Side-chain changes in a minibinder for tubulin-specific chaperone E

A site made mostly of loops mixes greasy side chains with exposed backbone, so a binder must cover the former without leaving the latter short of hydrogen bonds. Tubulin-specific chaperone E from Rotaria posed this problem for a helical minibinder of 71 residues. Every structure and every shift in binding described here came from prediction, not measurement.

The target sequence: MKIGDNILVDGKFPATILYIGLVDDHPGEWIGIEYWNQQGKHNGYFNGKFYFQTKHQLTGSFIRSQRIQYGNSFTQAIYKQYIKAFSNDYINHDINYSIFGKQYSDYAVELSSIIRIDLSSQWVNEFDDNDYIYNNLCQIKELNIRQNLIKNWSQLWIILEKYFPKLEILNVNLNHLTFISENFVNKIKNVTNLSLSDNQRLIEWDPFINRLGLLPFLQELIINNCGIEQIKLPDQDFNVDSNELFQSLKYVYISDNKISSYSSLISLSILRNPIYGLNQFENEIAKQMIIAFLLNLTYLNRIIINQDERRGA

The starting binder: MPKSFKERVREAAENFMGEGSLKERAKRALRALLKAYREYRKGEVNYSKEELEGMAIIFLALIILIIEANR

The two are predicted to dock like this:
């Protein structure tokens, strides 16, 4: 147990440890936490003293260590969902090999035949070194780690590159993803569907476009409720070969963010005006039509379709 | 001699009006726009706040065209 650990309070409520120690006039060891939701009583200031500092008011609390539960490791969650559930029912009964006379104790074969792993709400908070499980994941095409306690995102990306070479569908909704590095996109090149919704901590659209735009097979991107405030031009250091940006992207869901609506009112009148887009020869009229495009833009929602406002939640 | 914002928008328009699919045309225009933004970031040219906002709007429109062309 250390400061910075992501844990559960009472087996239900995610929080991050910010303090371990004594509290004046309250005997015994106390654990100062910040709840991820608004379930606290203070901000780390208690009875005239600062013990720790939360980012939001009324998210802090002091609790005893008995109320803290650690989550699973990544491979423990996989074992629990796909190996233990099948083995324990047969090994623990008098009918151990009696159901159809089959070898259900050979669960390594079952793991290697699975193409989808769903670890939703398994409270994964660390990555272990179970090579037996890792070496049987090369066929997996879909990984759902929605609503977990992921802290070491760099280690996750390394694991995905090394052990999930065929990964196409990735869901990391409802975690504490705070930034996306260039290493992220290089490690998941085959992903066609990416959901990052409800990672509200410090995701800016500009870094996401610079990084996510390079995914060559990405067809669907879901980034609802990520705290995105504006869409900025990409940095110079970003690979700007336009033949690589958004090569396959078809659907973007970006609802419940903080984007200014004036920037999202951009019209695609070019698509609706054949004189501008389809009948143009190289002349000044076409150039003036691009300038007029800036003046006549309507709105973005016709192109970025949020038909399911909370899709992938 | 660095080009003005208006000249760079005109270059993006010229790149858009050339031959090719809508996707190819949008990508060429996007490349021209990003080249102009790179010059701004290097300090080779100075754009006003309004011009930078215009660049951002054009950038988003070109991205939307590329996404629509993928469908």

Each step altered the parent sequence, meaning the best design up to that point. Residues numbered above 200 belong to the target, and the others named here belong to the binder.

The first step changed Lys27 to Tyr in the second helix, where the lysine lay against target Asn243 and hydrogen-bonded to its backbone. The predicted effect was strongly positive, and the variant became the parent sequence. The binder shifted, with Tyr27 resting on Glu244, Leu245 and Gln247 and bonding to the Leu245 backbone, while Phe59 also reached Leu245. A broad ring with a polar tip probably suited this loop by covering it and bonding to it at once.

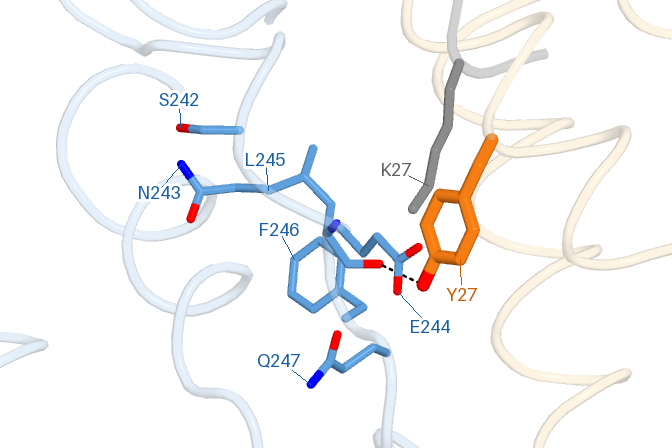
Lys27 to Tyr beside target residues Ser242 through Gln247, with the old side chain gray, the new one orange and the target's residues blue. These views use one predicted model apiece and draw its polar contacts as dashes; the text follows the consensus of the predictions, so the two can differ.

The second step changed Leu62 to Met, at a third-helix position with no lasting target contact. This was predicted to be harmless but no improvement, and the parent sequence stayed. Met62 reached target Phe293 while binder Leu30 lost Leu245, so gain and loss may have cancelled.

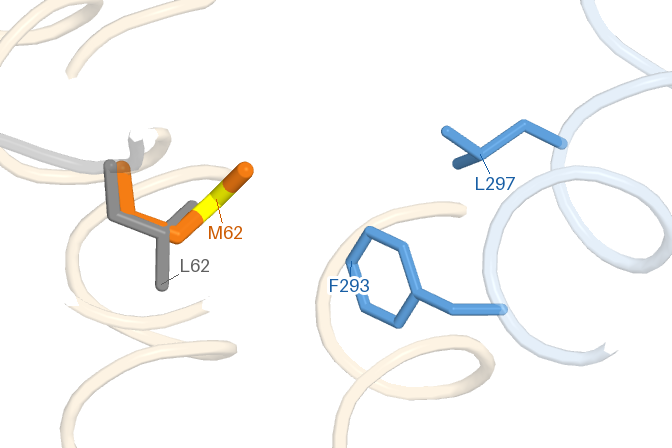
Leu62 to Met, with target Phe293 and Leu297.

Next came Leu34 to Arg in the second helix, replacing a side chain that sat against target Pro234. Predicted affinity was lower, and leucine was retained. The arginine touched Phe238 and bonded to its backbone, and the repositioned binder picked up contacts with Phe293 and Leu233. These apparently did not repay the loss of nonpolar cover on the proline.

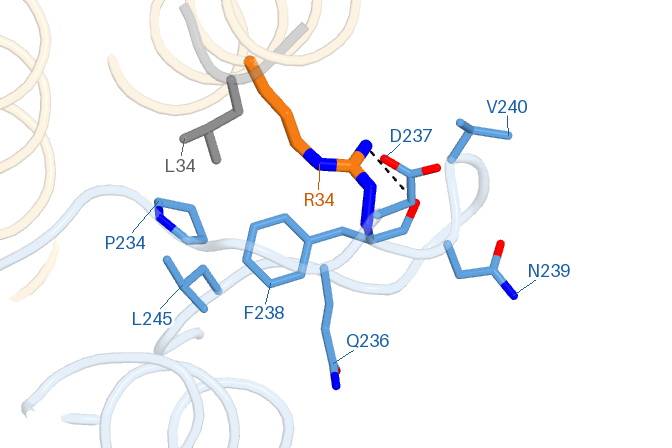
Leu34 to Arg, with target Pro234, Phe238 and Val240.

The fourth step combined Phe5 to Lys, Lys23 to Arg and Phe59 to Thr, one in each helix. Phe5 had no regular target partner, Lys23 touched Gln247 and bonded to its backbone, and Phe59 covered Leu233, Pro234 and Leu245. By the model, this variant was far less likely to bind, and it was dropped. No reliable arrangement of the complex emerged. Taking a ring off a hydrophobic patch was a plausible cause, though the changes were not separated.

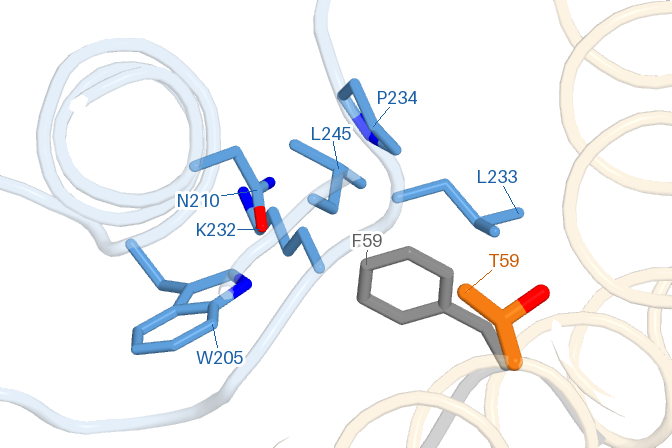
Phe59 to Thr, with target Leu233, Pro234 and Leu245.

The fifth step changed Tyr27 to Arg, replacing the ring that lay along target Glu244, Leu245 and Gln247. The result was expected to be a weaker binder, so tyrosine stayed. Arg27 touched Asn243 and bonded to the backbone of Ser242, Leu245 and Phe246, but the binder moved, parting Lys23 from Gln247 and Leu30 from Leu245. Hydrogen bonds alone seemed unable to replace the ring's fit.

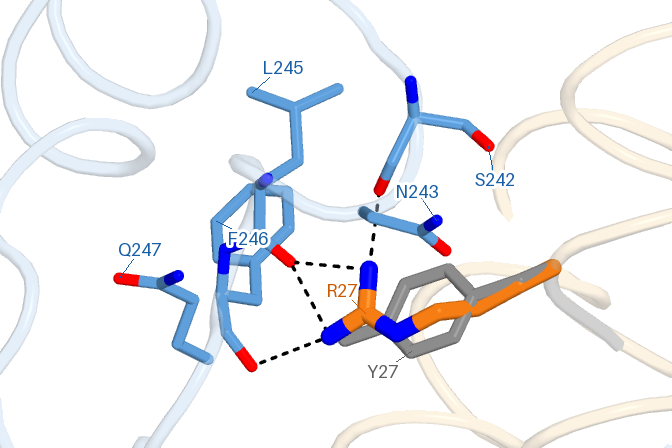
Tyr27 to Arg, with target Ser242, Asn243, Leu245 and Phe246.

The sixth step joined Tyr27 to Lys with two third-helix changes, Ala56 to Ser and Asn70 to Ala. Tyr27 held the loop around target Leu245, Ala56 grazed Leu233, and Asn70 bonded to the backbone of Phe246, Gln247 and Leu249. The predicted effect was strongly negative, and nothing was kept. The binder could not be placed with confidence. Lysine had already ranked far below tyrosine at position 27, and losing the Asn70 amide may have added to the cost.

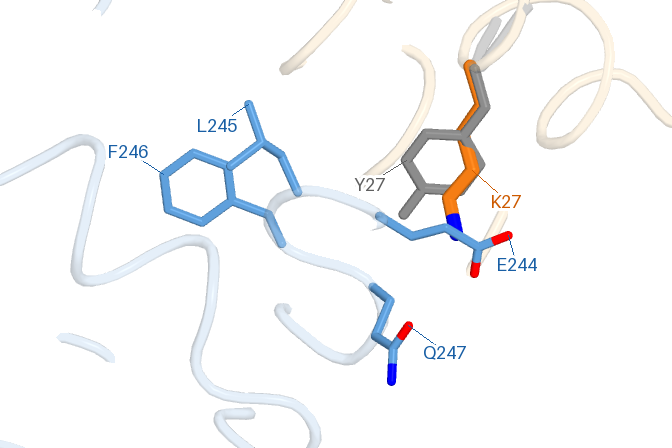
Tyr27 to Lys, with target Glu244 through Gln247.

The seventh step made the changes Tyr27 to Lys, Met55 to Phe and Asn70 to Ala. Met55, in the third helix, only brushed target Leu233, while the other two bonded to the loop backbone. Predicted affinity was much lower, and the parent sequence stood. With no trustworthy complex, and with the changes shared with the sixth step as likely causes, little could be learned about Phe55.

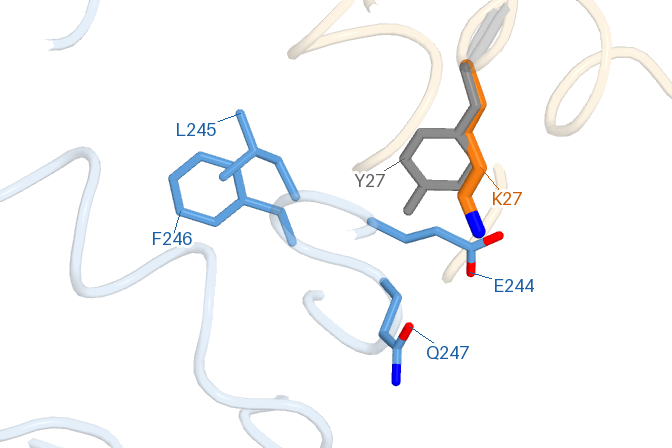
Tyr27 to Lys, beside target Glu244, Leu245, Phe246 and Gln247.

The eighth step altered the third helix with Leu62 to Phe, Ile63 to Leu and Asn70 to Gln. Leu62 lacked a steady partner, Ile63 touched target Leu245 and Phe246, and Asn70 lay against Ser248 and Leu249 while making its backbone bonds. The set was predicted to be harmful and was left behind. Phe62 reached Leu294, Leu63 kept only Phe246, and Gln70 bonded to Phe246 and Leu249 but no longer to Gln247. The longer amide may have fitted the loop less well, although reduced cover on Leu245 could also explain the result.

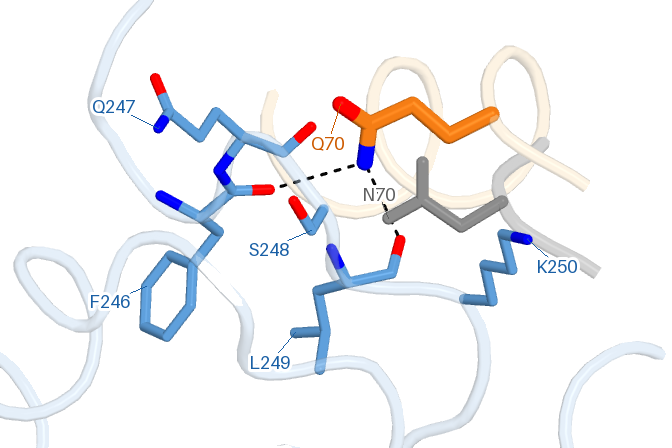
Asn70 to Gln, with target Phe246 through Lys250.

In the ninth step, Leu22 to Tyr and Arg41 to Lys in the second helix accompanied Ile66 to Glu in the third. Leu22 made no consistent target contact, Arg41 leaned on Gln236, and Ile66 skimmed Leu245 and Phe246. The variant was expected to be a far weaker binder and was discarded. It had no dependable placement. A carboxylate beside hydrophobic target residues could have been costly, but that change was not tested alone.

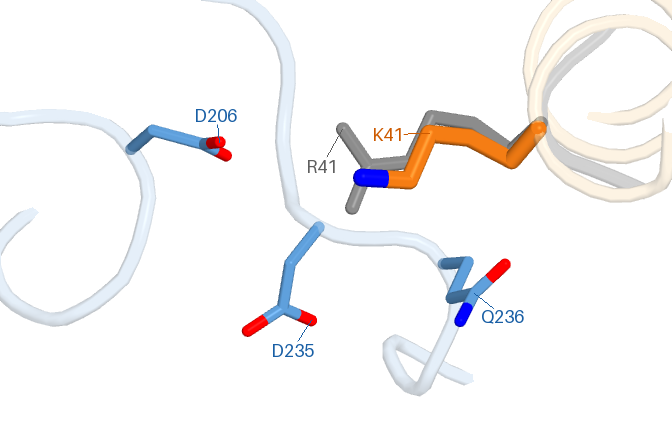
Arg41 to Lys, with target Asp206, Asp235 and Gln236.

The tenth step paired Tyr27 to Phe with Arg41 to Val. The tyrosine had bonded to the backbone of target Leu245, and the arginine had touched Gln236. The pair was predicted to be very harmful and was not adopted. The model settled on no convincing complex. Since phenylalanine keeps the ring but lacks the hydroxyl, the lost hydrogen bond was a reasonable suspect, though Val41 may have contributed.

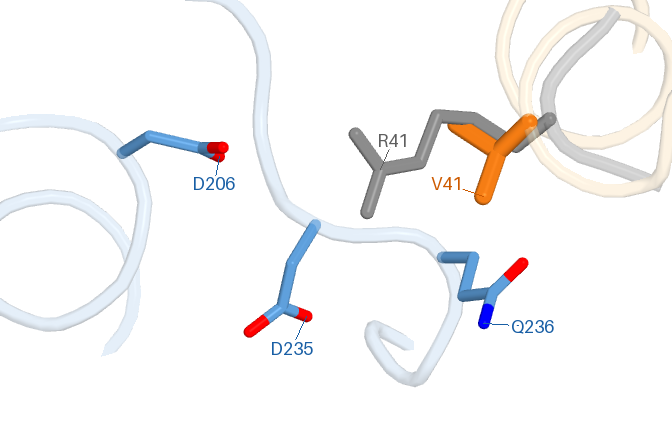
Arg41 to Val, with target Asp206, Asp235 and Gln236.

The eleventh step paired Arg41 to Gln with Ile67 to Val. Arg41 met target Gln236, and Ile67, late in the third helix, met Leu249 and Lys250. Predicted affinity was higher, and both changes entered the parent sequence. Gln41 hydrogen-bonded to Asp235 and Val67 kept the isoleucine's partners, while a shift brought Phe59 against Asn210. The new bond, an easier fit for the smaller valine, or both may have helped.

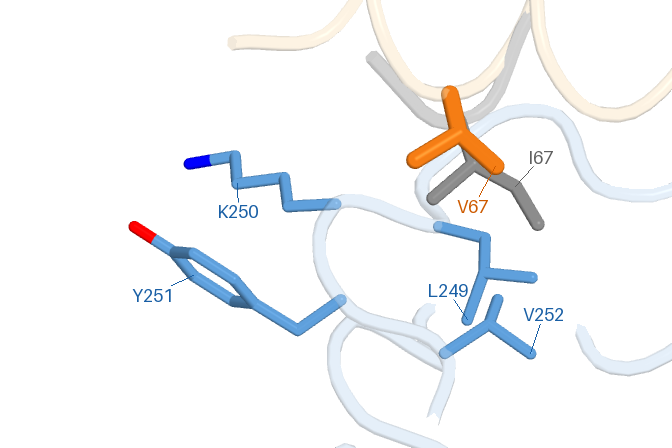
Ile67 to Val, with target Leu249 through Val252.

The twelfth step tried Tyr27 to Thr and Phe59 to Val. Tyr27 touched target Glu244 and bonded to Leu245, while Phe59 now contacted Asn210, Ile231 through Pro234, and Leu245. The model made binding far less likely, so both rings stayed. No credible complex was found, perhaps because short, branched side chains could not reach across either surface.

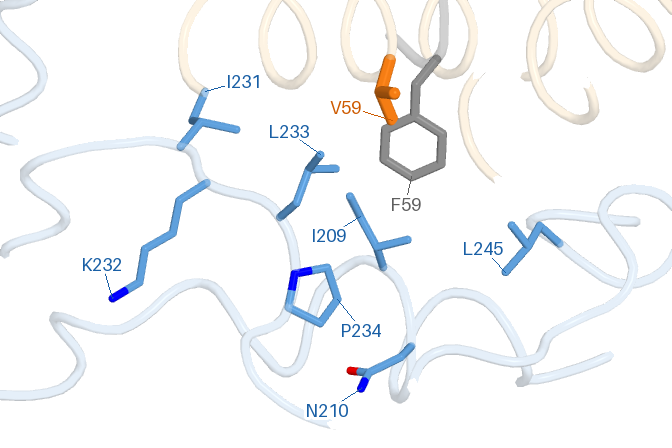
Phe59 to Val, with target Asn210, Ile231 through Pro234, and Leu245.

The thirteenth step brought Gly54 to Ile, Phe59 to Tyr and Leu65 to Ala, all in the third helix. Gly54 had no stable target contact, Phe59 occupied the patch just described, and Leu65 lightly touched Ile290. The predicted effect was positive, and all three were carried forward. Tyr59 preserved the ring's contacts and added a hydrogen bond to Asn210, while Ile54 and Ala65 did not steadily engage the target. That bond offered one explanation, but replacing glycine could also have stiffened the helix.

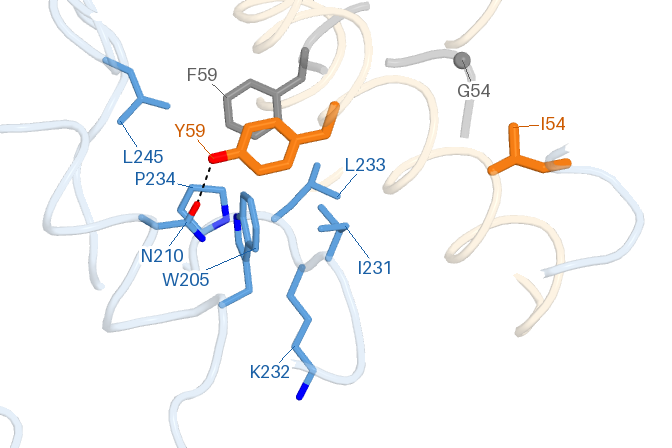
Phe59 to Tyr and Gly54 to Ile, with target Asn210, Leu233, Pro234 and Leu245.

The fourteenth step combined Tyr27 to Lys with Asn70 to Ser. Both old residues bonded to target backbone in the stretch from Leu245 to Leu249. Predicted affinity fell sharply, and the parent sequence was unchanged. The binder's position was left uncertain. Serine was probably too short to reproduce the amide's bonds, although Lys27 alone might have accounted for much of the loss.

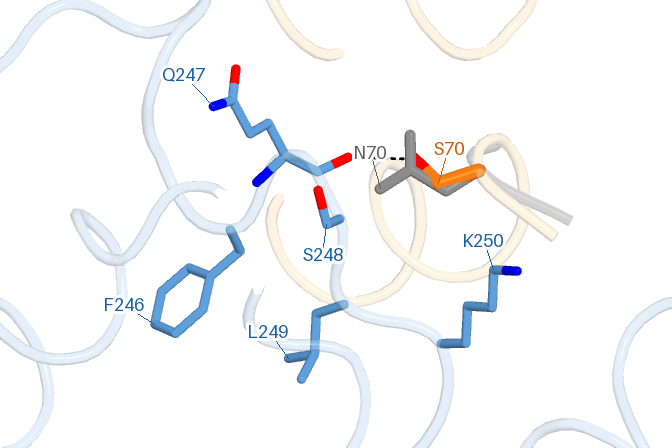
Asn70 to Ser, with target Phe246 through Lys250.

The fifteenth step changed Leu34 to Pro and Leu60 to Asp. Leu34 covered target Pro234 and Val240, and Leu60, in the third helix, covered Ile231. This variant was expected to bind far more weakly and was set aside. There was no reliable complex to inspect, but proline tends to break a helix, and aspartate would be costly to bury against isoleucine.

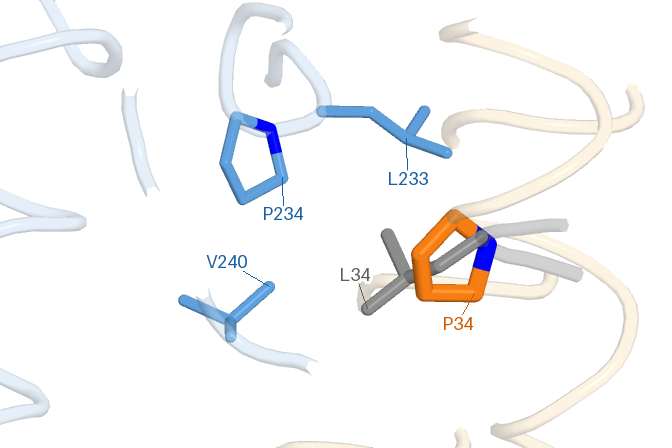
Leu34 to Pro, with target Leu233, Pro234 and Val240.

The sixteenth step comprised Phe16 to Asn in the first helix, Leu22 to Arg in the second and Arg71 to Glu at the binder's tail. Only Arg71 had steadily engaged the target, lying against Lys250 and Tyr251 and bonding to the Lys250 backbone. The predicted effect was strongly negative, and the changes were rejected. Glu71 merely grazed Tyr251, Asn16 brushed Asn296, Arg22 found no regular partner, and Met55 lost Leu233. Loosening the tail probably mattered, though the two new polar residues in the helices might also have disturbed the binder's fold.

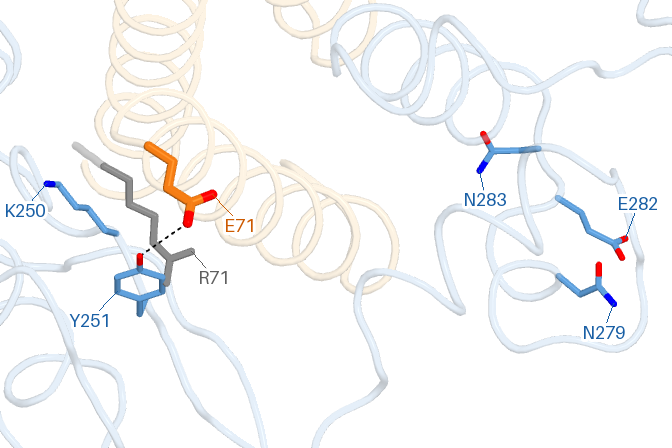
Arg71 to Glu, with target Lys250, Tyr251 and Glu282.

The best design overall came from the thirteenth step and was expected to be a far stronger binder than the start. It carried Tyr27, Gln41, Ile54, Tyr59, Ala65 and Val67, and its interface was modelled with confidence.

Its sequence: MPKSFKERVREAAENFMGEGSLKERAYRALRALLKAYREYQKGEVNYSKEELEIMAIIYLALIIAIVEANR

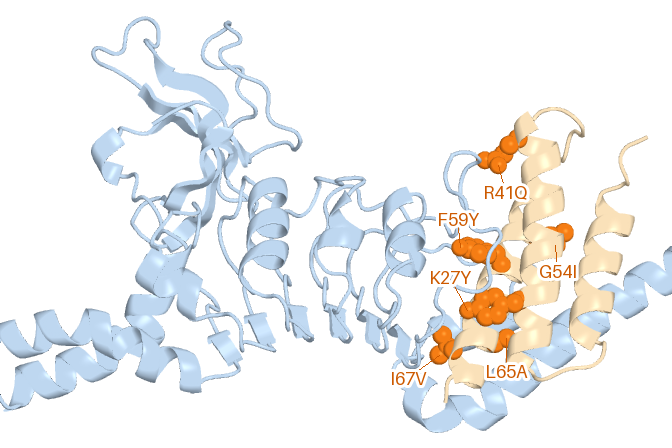
The whole final complex, with the target pale blue, the binder pale orange and the side chains that differ from the start as orange spheres.

The predictions favored an interface carried by the binder's second and third helices, with two aromatic residues that could also hydrogen-bond. The clearest case, supported by single changes, was Tyr27 on the backbone of target Leu245. Tyr59 covered the patch around Leu233 and Pro234 and bonded to Asn210. Nonpolar residues filled in around them, with Leu34 on Pro234, Leu60 on Ile231, Ile63 on Phe246 and Val67 on Leu249.

At the edges, the favored designs had Gln41 near target Asp235, the short amide of Asn70 on the loop backbone, and Arg71 on Lys250, although these were varied only alongside other changes. The predictions argued against a long positive side chain at position 27 or 34. Less directly, they argued against shrinking either ring, putting proline within a helix, or placing an acid against the target's hydrophobic surface.